A glutamate on a helix near the end of the target chain stood out in this site, surrounded by other acidic residues and met by both a lysine and an arginine of the starting binder. The target was the addiction module toxin RelE from Bacteroidota, and beside that acidic helix it presented a set of strands rich in valine. The binder was a 66-residue miniprotein that faced it with two helices and a loop at the end of its chain. All structures and changes in binding described here came from a computational assessment of predicted interfaces, and none was measured.

Target sequence: MNVEIVISDNFRREAKKYLKKFRSLKEELAAFQESLLINPKQGVRITESVFKVRLSSKSKGKGKSGGFRIITYVVEVIEDENNHLQTVVTLLSIYDKSEISTLSDSEIKALIDDLEAIEGEETDDV

Starting binder sequence: QLPYSEEQLARIAQRFGNILGPMLQRIRRLADQGADPEEIRKQYKEYRIIRRLMIRQLEHGEILFQ

Predicted complex (target, then binder):
């Protein structure tokens, strides 16, 4: 099984602000990424391809049980000849549970639709 | 300019091809078999998304893991 982890522009923007504020988060995200190589479908399944993962952070020291939430978009590709599973996990969003209770289905759909930006794809094809 | 060495770029390109290639092959097989056009469009949407994400990751050079 091969697992590729990719990062959306939205996740990159959201993570940047938290990484400045929460010093331990970089190491916690690195450990999370390592865990995805073993279990790419971790957390609670929201839809066929989307999972919500709880990420605890030592930097959130006020007894906040929520920590962070990470939304992942998981695409599985099976190589027919060998039945080898290829999995792409996209880090779609990260949010502080104390600030945002959850993302709605429509908000998640919008994040996925933004991944299909036609302008970027056409430009990159050359 | 990309922040990767030539060796790193070659390894990344190979990994991307190992995913994108089978995705295209699956789409081609569906088309040859006369599959539902909506299913073909769905598969191609996923291919475009994955391709774009991989190119963007290569362009940005910010990777959360090694």
């Amino acid at each position: 099984m091969n697992v590729e982890i990719v990062i959306s522009d939205n996740f990159r923007r959201e993570a940047k602000k938290y990484l400045k504020k929460f010093r331990s988060l970089k190491e916690e995200l690195a450990a999370f990424q390592e865990s995805l190589l073993i279990n790419p479908k971790q957390g609670v399944r929201i839809t066929e391809s989307v999972f919500k993962v709880r990420l605890s952070s030592k930097s959130k020291g006020k007894g906040k049980s929520g920590g962070f939430r990470i939304i992942t978009y998981v695409v599985e590709v099976i190589e027919d000849e060998n039945n080898h599973l290829q999995t792409v996990v996209t880090l779609l969003s990260i949010y502080d549970k104390s600030e945002i209770s959850t993302l709605s289905d429509s908000e998640i759909k919008a994040l996925i639709d933004d991944l299909e930006a036609i302008e970027g794809e056409e430009t990159d094809d050359v | 300019q990309l922040p990767y060495s030539e060796e790193q770029l070659a390894r990344i390109a190979q990994r991307f091809g190992n995913i994108l290639g089978p995705m295209l092959q699956r789409i081609r097989r569906l088309a040859d078999q006369g599959a539902d056009p909506e299913e073909i469009r769905k598969q191609y949407k996923e291919y475009r998304i994955i391709r774009r994400l991989m190119i963007r990751q290569l362009e940005h050079g910010e990777i959360l893991f090694q």

The first variant combined Arg52Ile and Gln57Phe in the binder's second helix, and in predicted binding it was inferior to the starting design, which served as the initial baseline. Arg52 had rested against target Ala117, while Gln57 had touched target Val6 and hydrogen bonded to the backbone of Ile5 and Ile7. The variant could not be placed reliably on the target. A phenyl ring cannot supply those hydrogen bonds, which offered a likely explanation, although the effects of the two edits were not separated.

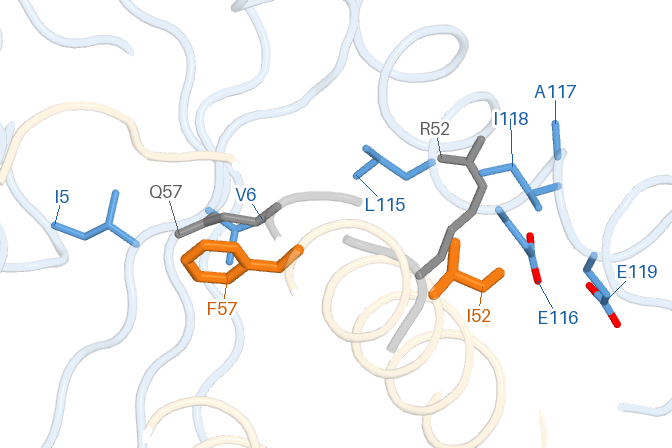
Arg52Ile and Gln57Phe with target Ile5, Val6 and Leu115 through Glu119, showing old side chains in gray, new ones in orange and target residues in blue. In every panel, a dashed line is a polar contact in that particular model; a bond that most other predictions lack is treated as absent in the text.

There was reason to expect that Ile19Phe and Arg29Lys, together in the first helix, made binding weaker. Ile19 had fitted against target Glu4, Gln86 and Val88, and Arg29 had formed a salt bridge with target Asp80. No dependable arrangement emerged for the new side chains. The ring may have been too bulky for the strand surface, or the shorter lysine may have reached the aspartate less well.

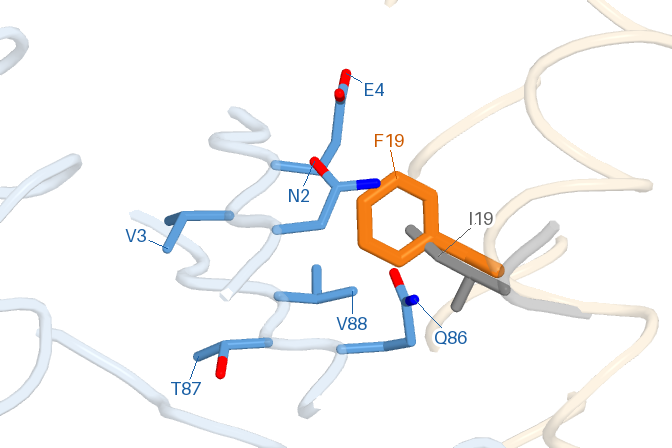
Ile19Phe with target Asn2 through Glu4 and Gln86 through Val88.

With Lys45Glu, in the second helix, predicted binding went down. The lysine had formed salt bridges with Asp113 and Glu116, the latter being the prominent glutamate of the target's acidic helix. The variant's position was uncertain, but reversing the charge had presumably replaced attraction to these carboxylates with repulsion.

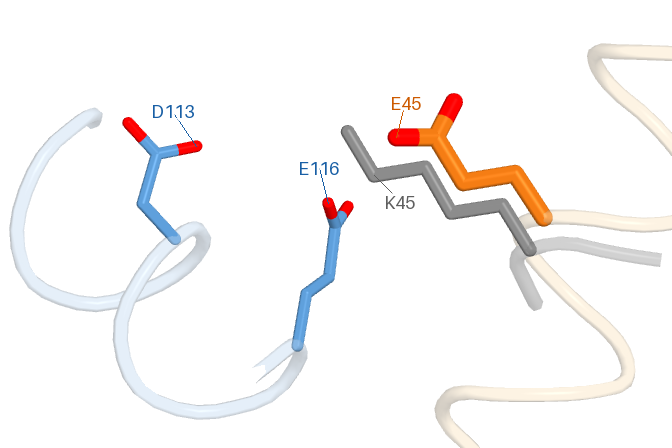
Lys45Glu with target Asp113 and Glu116.

In terms of modelled binding, Phe65Leu in the terminal loop left the binder on par with the baseline, and it was not kept. The phenylalanine had leaned on target Gln33, and the leucine reached Ile7, Leu29 and Leu91 as well. Elsewhere, binder Gln57 lost its hydrogen bond to target Ile5, and binder Glu62 its salt bridge to target Arg12. The nonpolar gains and polar losses may have cancelled.

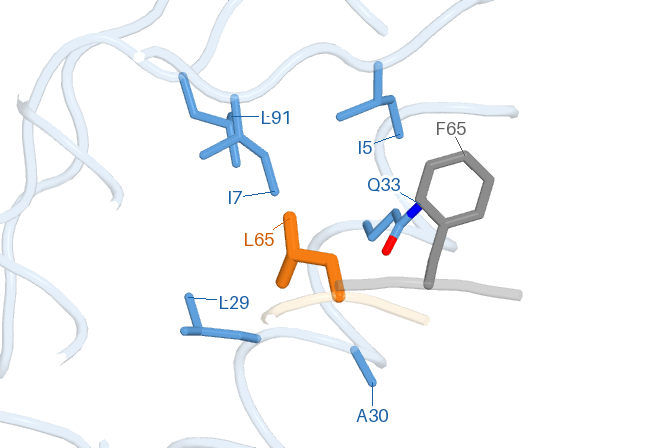
Phe65Leu with target Ile5, Ile7, Leu29, Ala30, Gln33 and Leu91.

Ile50Trp, in the middle of the second helix, was expected to make binding far weaker. The isoleucine had sat against Val75 and Val88 on the target's strands, and the tryptophan variant yielded no trustworthy complex. Where a helix lies close against a sheet, hydrophobic character must come with the proper size, and the indole probably needed more room than these valines allowed.

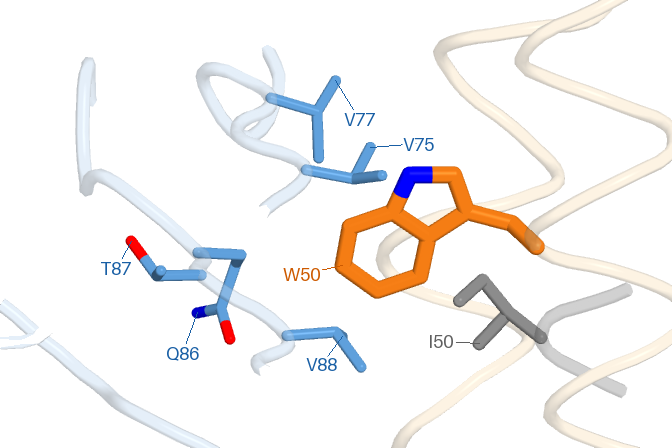
Ile50Trp with target Val75, Val77 and Gln86 through Val88.

For Ile19Lys in the first helix, paired with Phe65Gln in the terminal loop, computed binding fell. Both edits put polar groups where hydrocarbon had met the target, at Glu4, Gln86 and Val88 for position 19 and at Gln33 for position 65. The new contacts could not be established. Any attraction between the lysine and target Glu4 was apparently insufficient. Both replacements of Ile19 were consistent with a preference for a compact nonpolar side chain, but neither was tested alone.

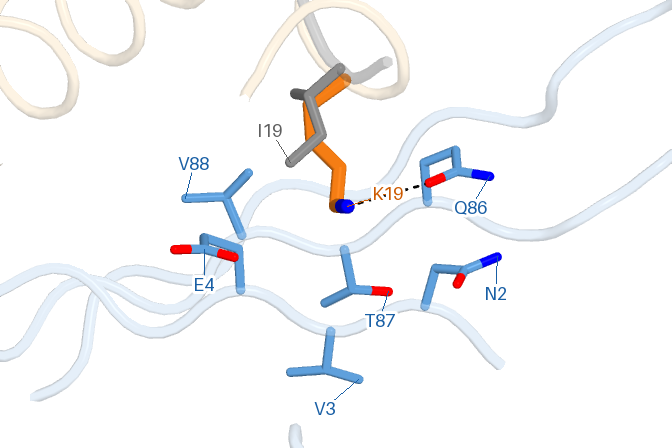
Ile19Lys with target Asn2 through Glu4 and Gln86 through Val88.

Arg48Tyr and Ile50Tyr, both in the second helix, made the binder far inferior to the baseline in predicted binding. Arg48 had paired with target Glu116, and Ile50 had covered target Val75 and Val88; where the tyrosines lay remained unresolved. The result echoed the tryptophan variant and suggested again that a large aromatic group crowded position 50, though removing the positive charge at position 48 could also have contributed.

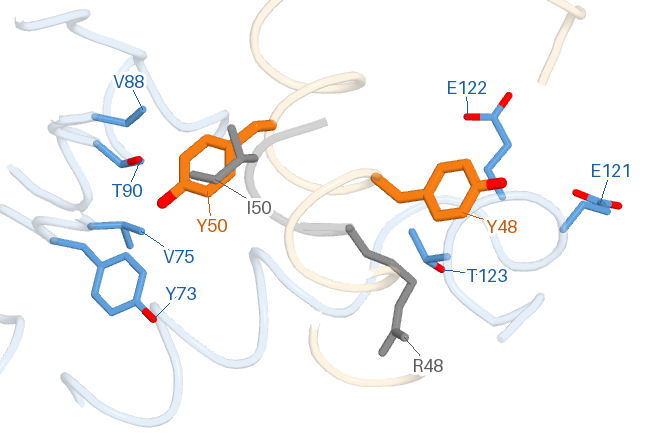
Ile50Tyr and Arg48Tyr with target Tyr73, Val75, Val88, Thr90 and Glu121 through Thr123.

There were grounds to expect weaker binding from Ile49Lys, also in the second helix. The isoleucine had nestled against target Leu115 and Glu116, and the lysine variant had no well-defined placement. Although a positive charge might seem suited to the acidic helix, this position probably depended more on a branched hydrocarbon surface to cover the leucine.

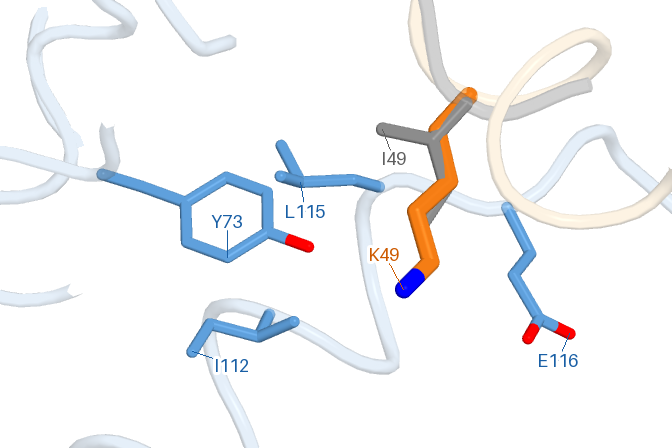
Ile49Lys with target Tyr73, Ile112, Leu115 and Glu116.

With Leu64Pro, in the terminal loop, predicted binding went up, and this variant became the baseline. The leucine had touched target Ile7 and Gln33, whereas the proline held no persistent contact at this stage. Binder Arg29 also stopped packing against target Asp80, and binder Gln57 lost its hydrogen bond to target Ile5. The contacts therefore did not explain the gain. Proline restricts the backbone and may have steadied the loop, but that remained conjecture.

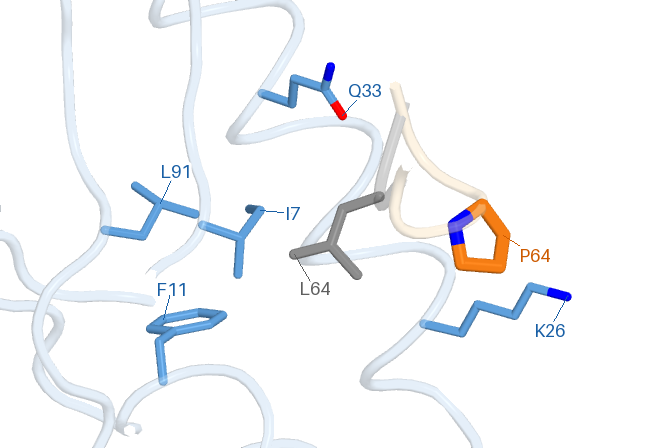
Leu64Pro with target Ile7, Phe11, Lys26, Gln33 and Leu91.

As for computed binding, Leu30Met in the first helix left the binder level with the new baseline, and it was set aside. Neither side chain made lasting contact with the target, so exchanging one nonpolar residue for another of similar size presumably changed little at the interface.

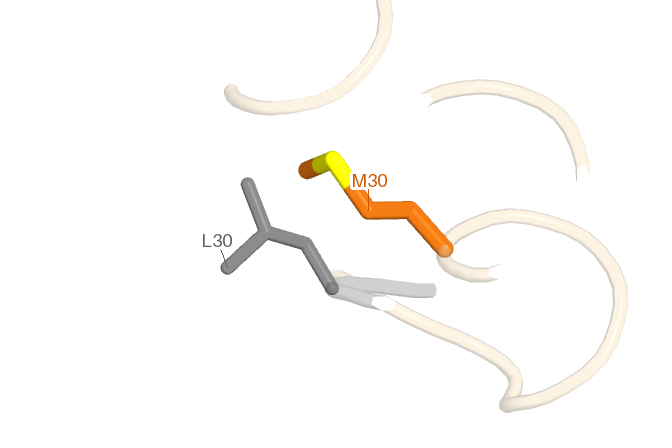
Leu30Met, with no target residue near enough to be drawn.

There was reason to expect that Lys45Arg, in the second helix, made binding far stronger, and it joined Leu64Pro in the baseline. In the preceding baseline the lysine had lain against target Glu116 but formed a salt bridge only with Asp113. Arginine bridged to both. Binder Phe16 also gained contact with target Glu4, binder Ile19 with target Gln86, and binder Gln57 a hydrogen bond to the backbone of target Ile7. The longer side chain and broad guanidinium group probably spanned the carboxylates more easily and helped seat the whole binder. The order at this position, arginine above lysine above glutamate, suggested that both charge and shape mattered.

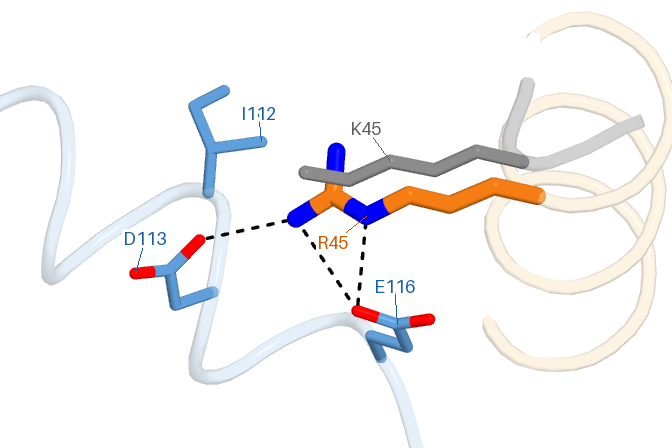
Lys45Arg with target Ile112, Asp113 and Glu116.

With Glu6Pro, early in the first helix, modelled binding stayed put, as did the baseline. Neither residue engaged the target in any sustained way. Proline is often tolerated in the opening turn of a helix, where its missing amide hydrogen is not needed, and that may have been the case here.

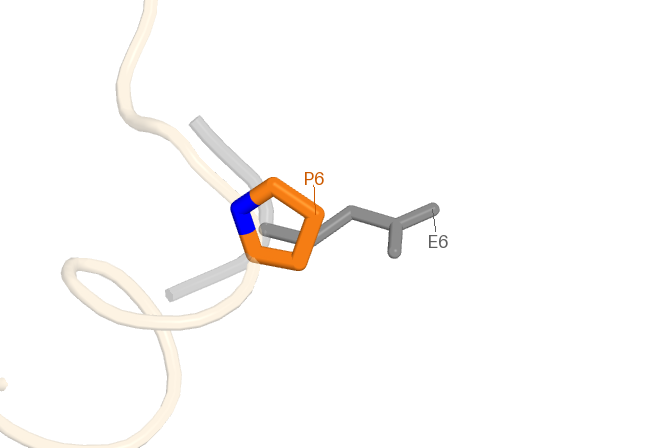
Glu6Pro, with no target residue close enough to appear.

Gln57Ser and His60Leu, toward the end of the second helix, left the binder far below the baseline in predicted binding. Gln57 had hydrogen bonded to the backbone of target Ile5 and Ile7 and touched Val6, while serine kept none of these contacts. Leu60 still lay against target Arg12 but lacked the histidine's hydrogen bond to Asp9. Binder Glu62 gained a salt bridge to target Arg12 and binder Pro64 a backbone hydrogen bond to target Gln33, but binder Phe16 and Phe65 parted from target Glu4 and Leu19, respectively. Serine was probably too short to reach the strand. As in the first variant, however, Gln57 was not changed alone, so its share of the loss was unknown.

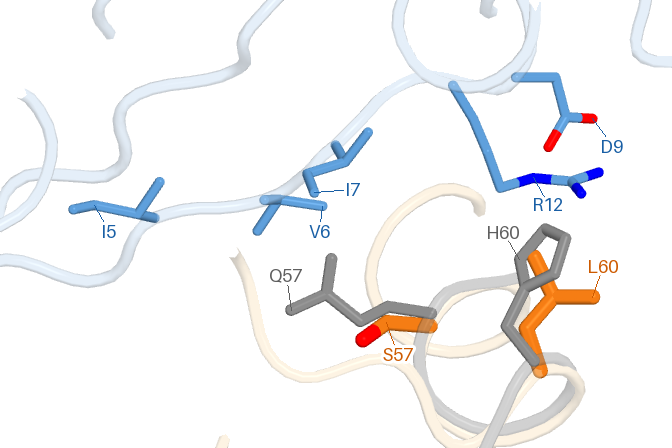
Gln57Ser and His60Leu with target Ile5, Val6, Ile7, Asp9 and Arg12.

Weaker binding was to be expected from Lys42Asp, in the second helix. The lysine had formed a salt bridge with target Glu48, and the aspartate found no regular partner. The contacts of binder Phe16 with target Glu4 and binder Phe65 with target Leu19 disappeared here too. A short acidic side chain was presumably a poor match for a position facing another acid.

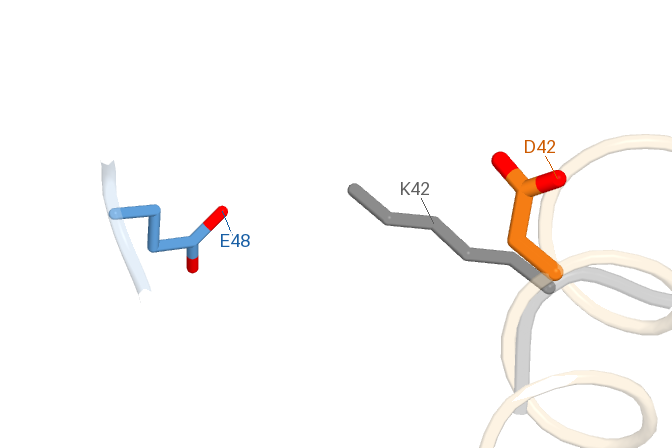
Lys42Asp with target Glu48.

For Met23Leu, in the first helix, computed binding dropped sharply. Both side chains touched target Val77, but their surroundings differed. Binder Arg15 and Pro22 gained packing against target Glu4 and Val77, respectively, and binder Arg26 a hydrogen bond to the backbone of target Glu76. Meanwhile, the contacts that binder Phe16, Ile19 and Gln57 had acquired with Lys45Arg were all lost. The branched leucine may have shifted the helix where the flexible, unbranched methionine had adapted to the surface, making a conservative substitution costly.

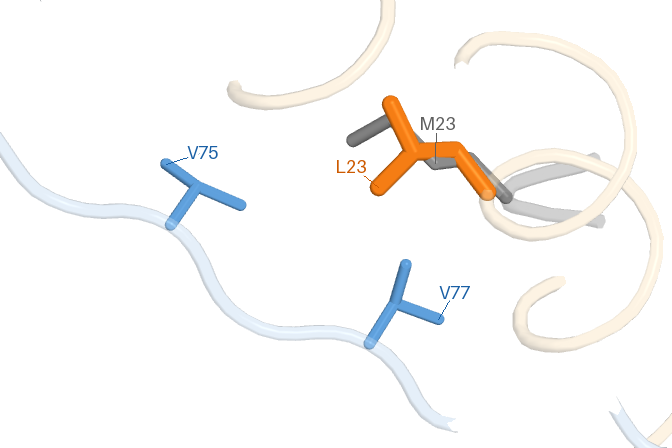
Met23Leu with target Val75 and Val77.

In terms of predicted binding, Pro22Ile in the first helix made the binder superior to the baseline, and it was carried forward. The proline had touched target Glu79, and the isoleucine kept that contact while extending to Val77. Binder Arg15 gained packing against target Glu4, and binder Phe65 exchanged target Leu19 for Leu91. Fuller coverage of the valine was a plausible cause, and removing a proline from within the helix may also have helped.

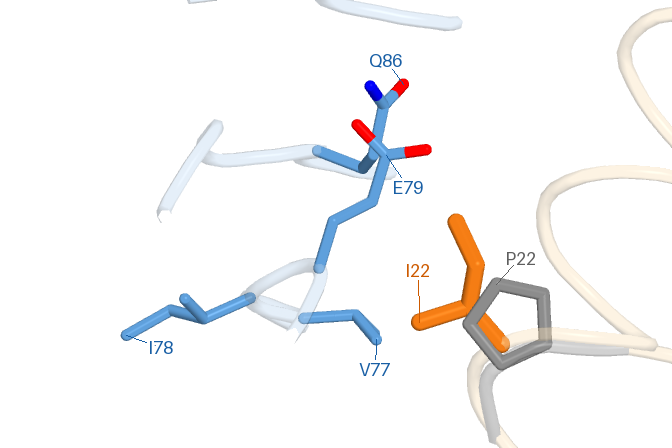
Pro22Ile with target Val77, Ile78, Glu79 and Gln86.

Met54Phe in the second helix, together with Glu62Asp in the terminal loop, was expected to make binding neither stronger nor weaker, and the baseline stood. The methionine had touched target Val88, and the phenylalanine reached Val6 as well. Asp62 formed a salt bridge with target Arg12, where Glu62 had lacked a stable contact in this baseline. The added contacts brought no evident benefit, and so did not account for the outcome.

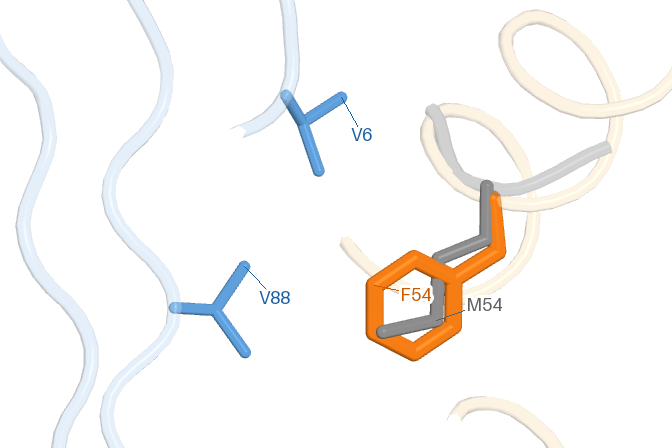
Met54Phe with target Val6 and Val88.

When Met54Phe was paired instead with Pro3Arg, in the binder's opening loop, predicted binding rose, and both edits entered the baseline. Phe54 again added target Val6 to the methionine's contact with Val88, while neither proline nor arginine at position 3 consistently met the target. The arginine might have acted indirectly, through attraction to an acidic surface, or Glu62Asp might previously have masked a benefit of the ring. Neither edit could be credited alone.

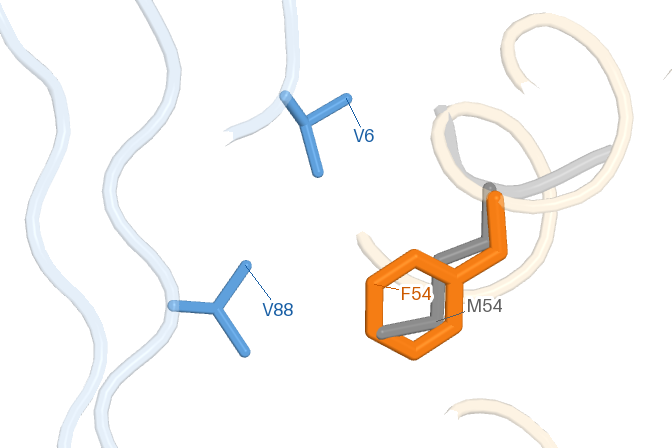
Met54Phe beside target Val6 and Val88.

That variant was the best design overall. It carried Pro3Arg, Pro22Ile, Lys45Arg, Met54Phe and Leu64Pro, and it was predicted to bind far better than the starting design, through an interface modelled with confidence.

Final binder sequence: QLRYSEEQLARIAQRFGNILGIMLQRIRRLADQGADPEEIRKQYREYRIIRRLFIRQLEHGEIPFQ

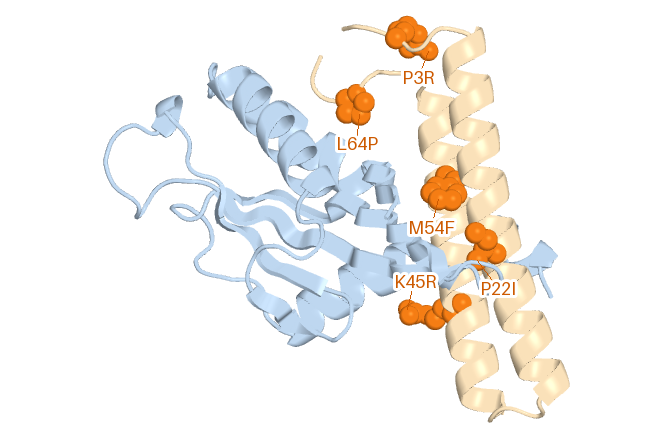
The whole final complex, with the target in pale blue, the binder in pale orange and the side chains that differ from the start as orange spheres.

Taken together, the predictions favored a closely fitted nonpolar center with polar contacts on either side. On the target's strands, binder Ile50 covered Val75 and Val88, Ile19 lay against Glu4, Gln86 and Val88, and Ile22 and Met23 shared Val77. Binder Ile49 and the untested Leu53 extended this surface to target Leu115. An aromatic ring was accommodated at position 54, whereas position 50 favored the compact isoleucine and position 23 the flexible methionine. In the terminal loop, proline was preferred at position 64, where it eventually touched target Ile7, and phenylalanine and leucine served about equally at position 65.

Facing the target's acidic residues, the predictions favored positive charge on the binder, above all arginine at position 45 for target Asp113 and Glu116, with support for keeping Lys42 and, less directly, Arg48. At the other end of that binder helix, paired edits argued for retaining the hydrogen bonds of Gln57 to the backbone of target Ile5 and Ile7 and of His60 to target Asp9. The choices disfavored in the binder were acids at positions 42 and 45, lysine at 49, large aromatics at 50, leucine at 23 and, on the evidence of combined edits only, a bulky or charged residue at 19 or the loss of Gln57.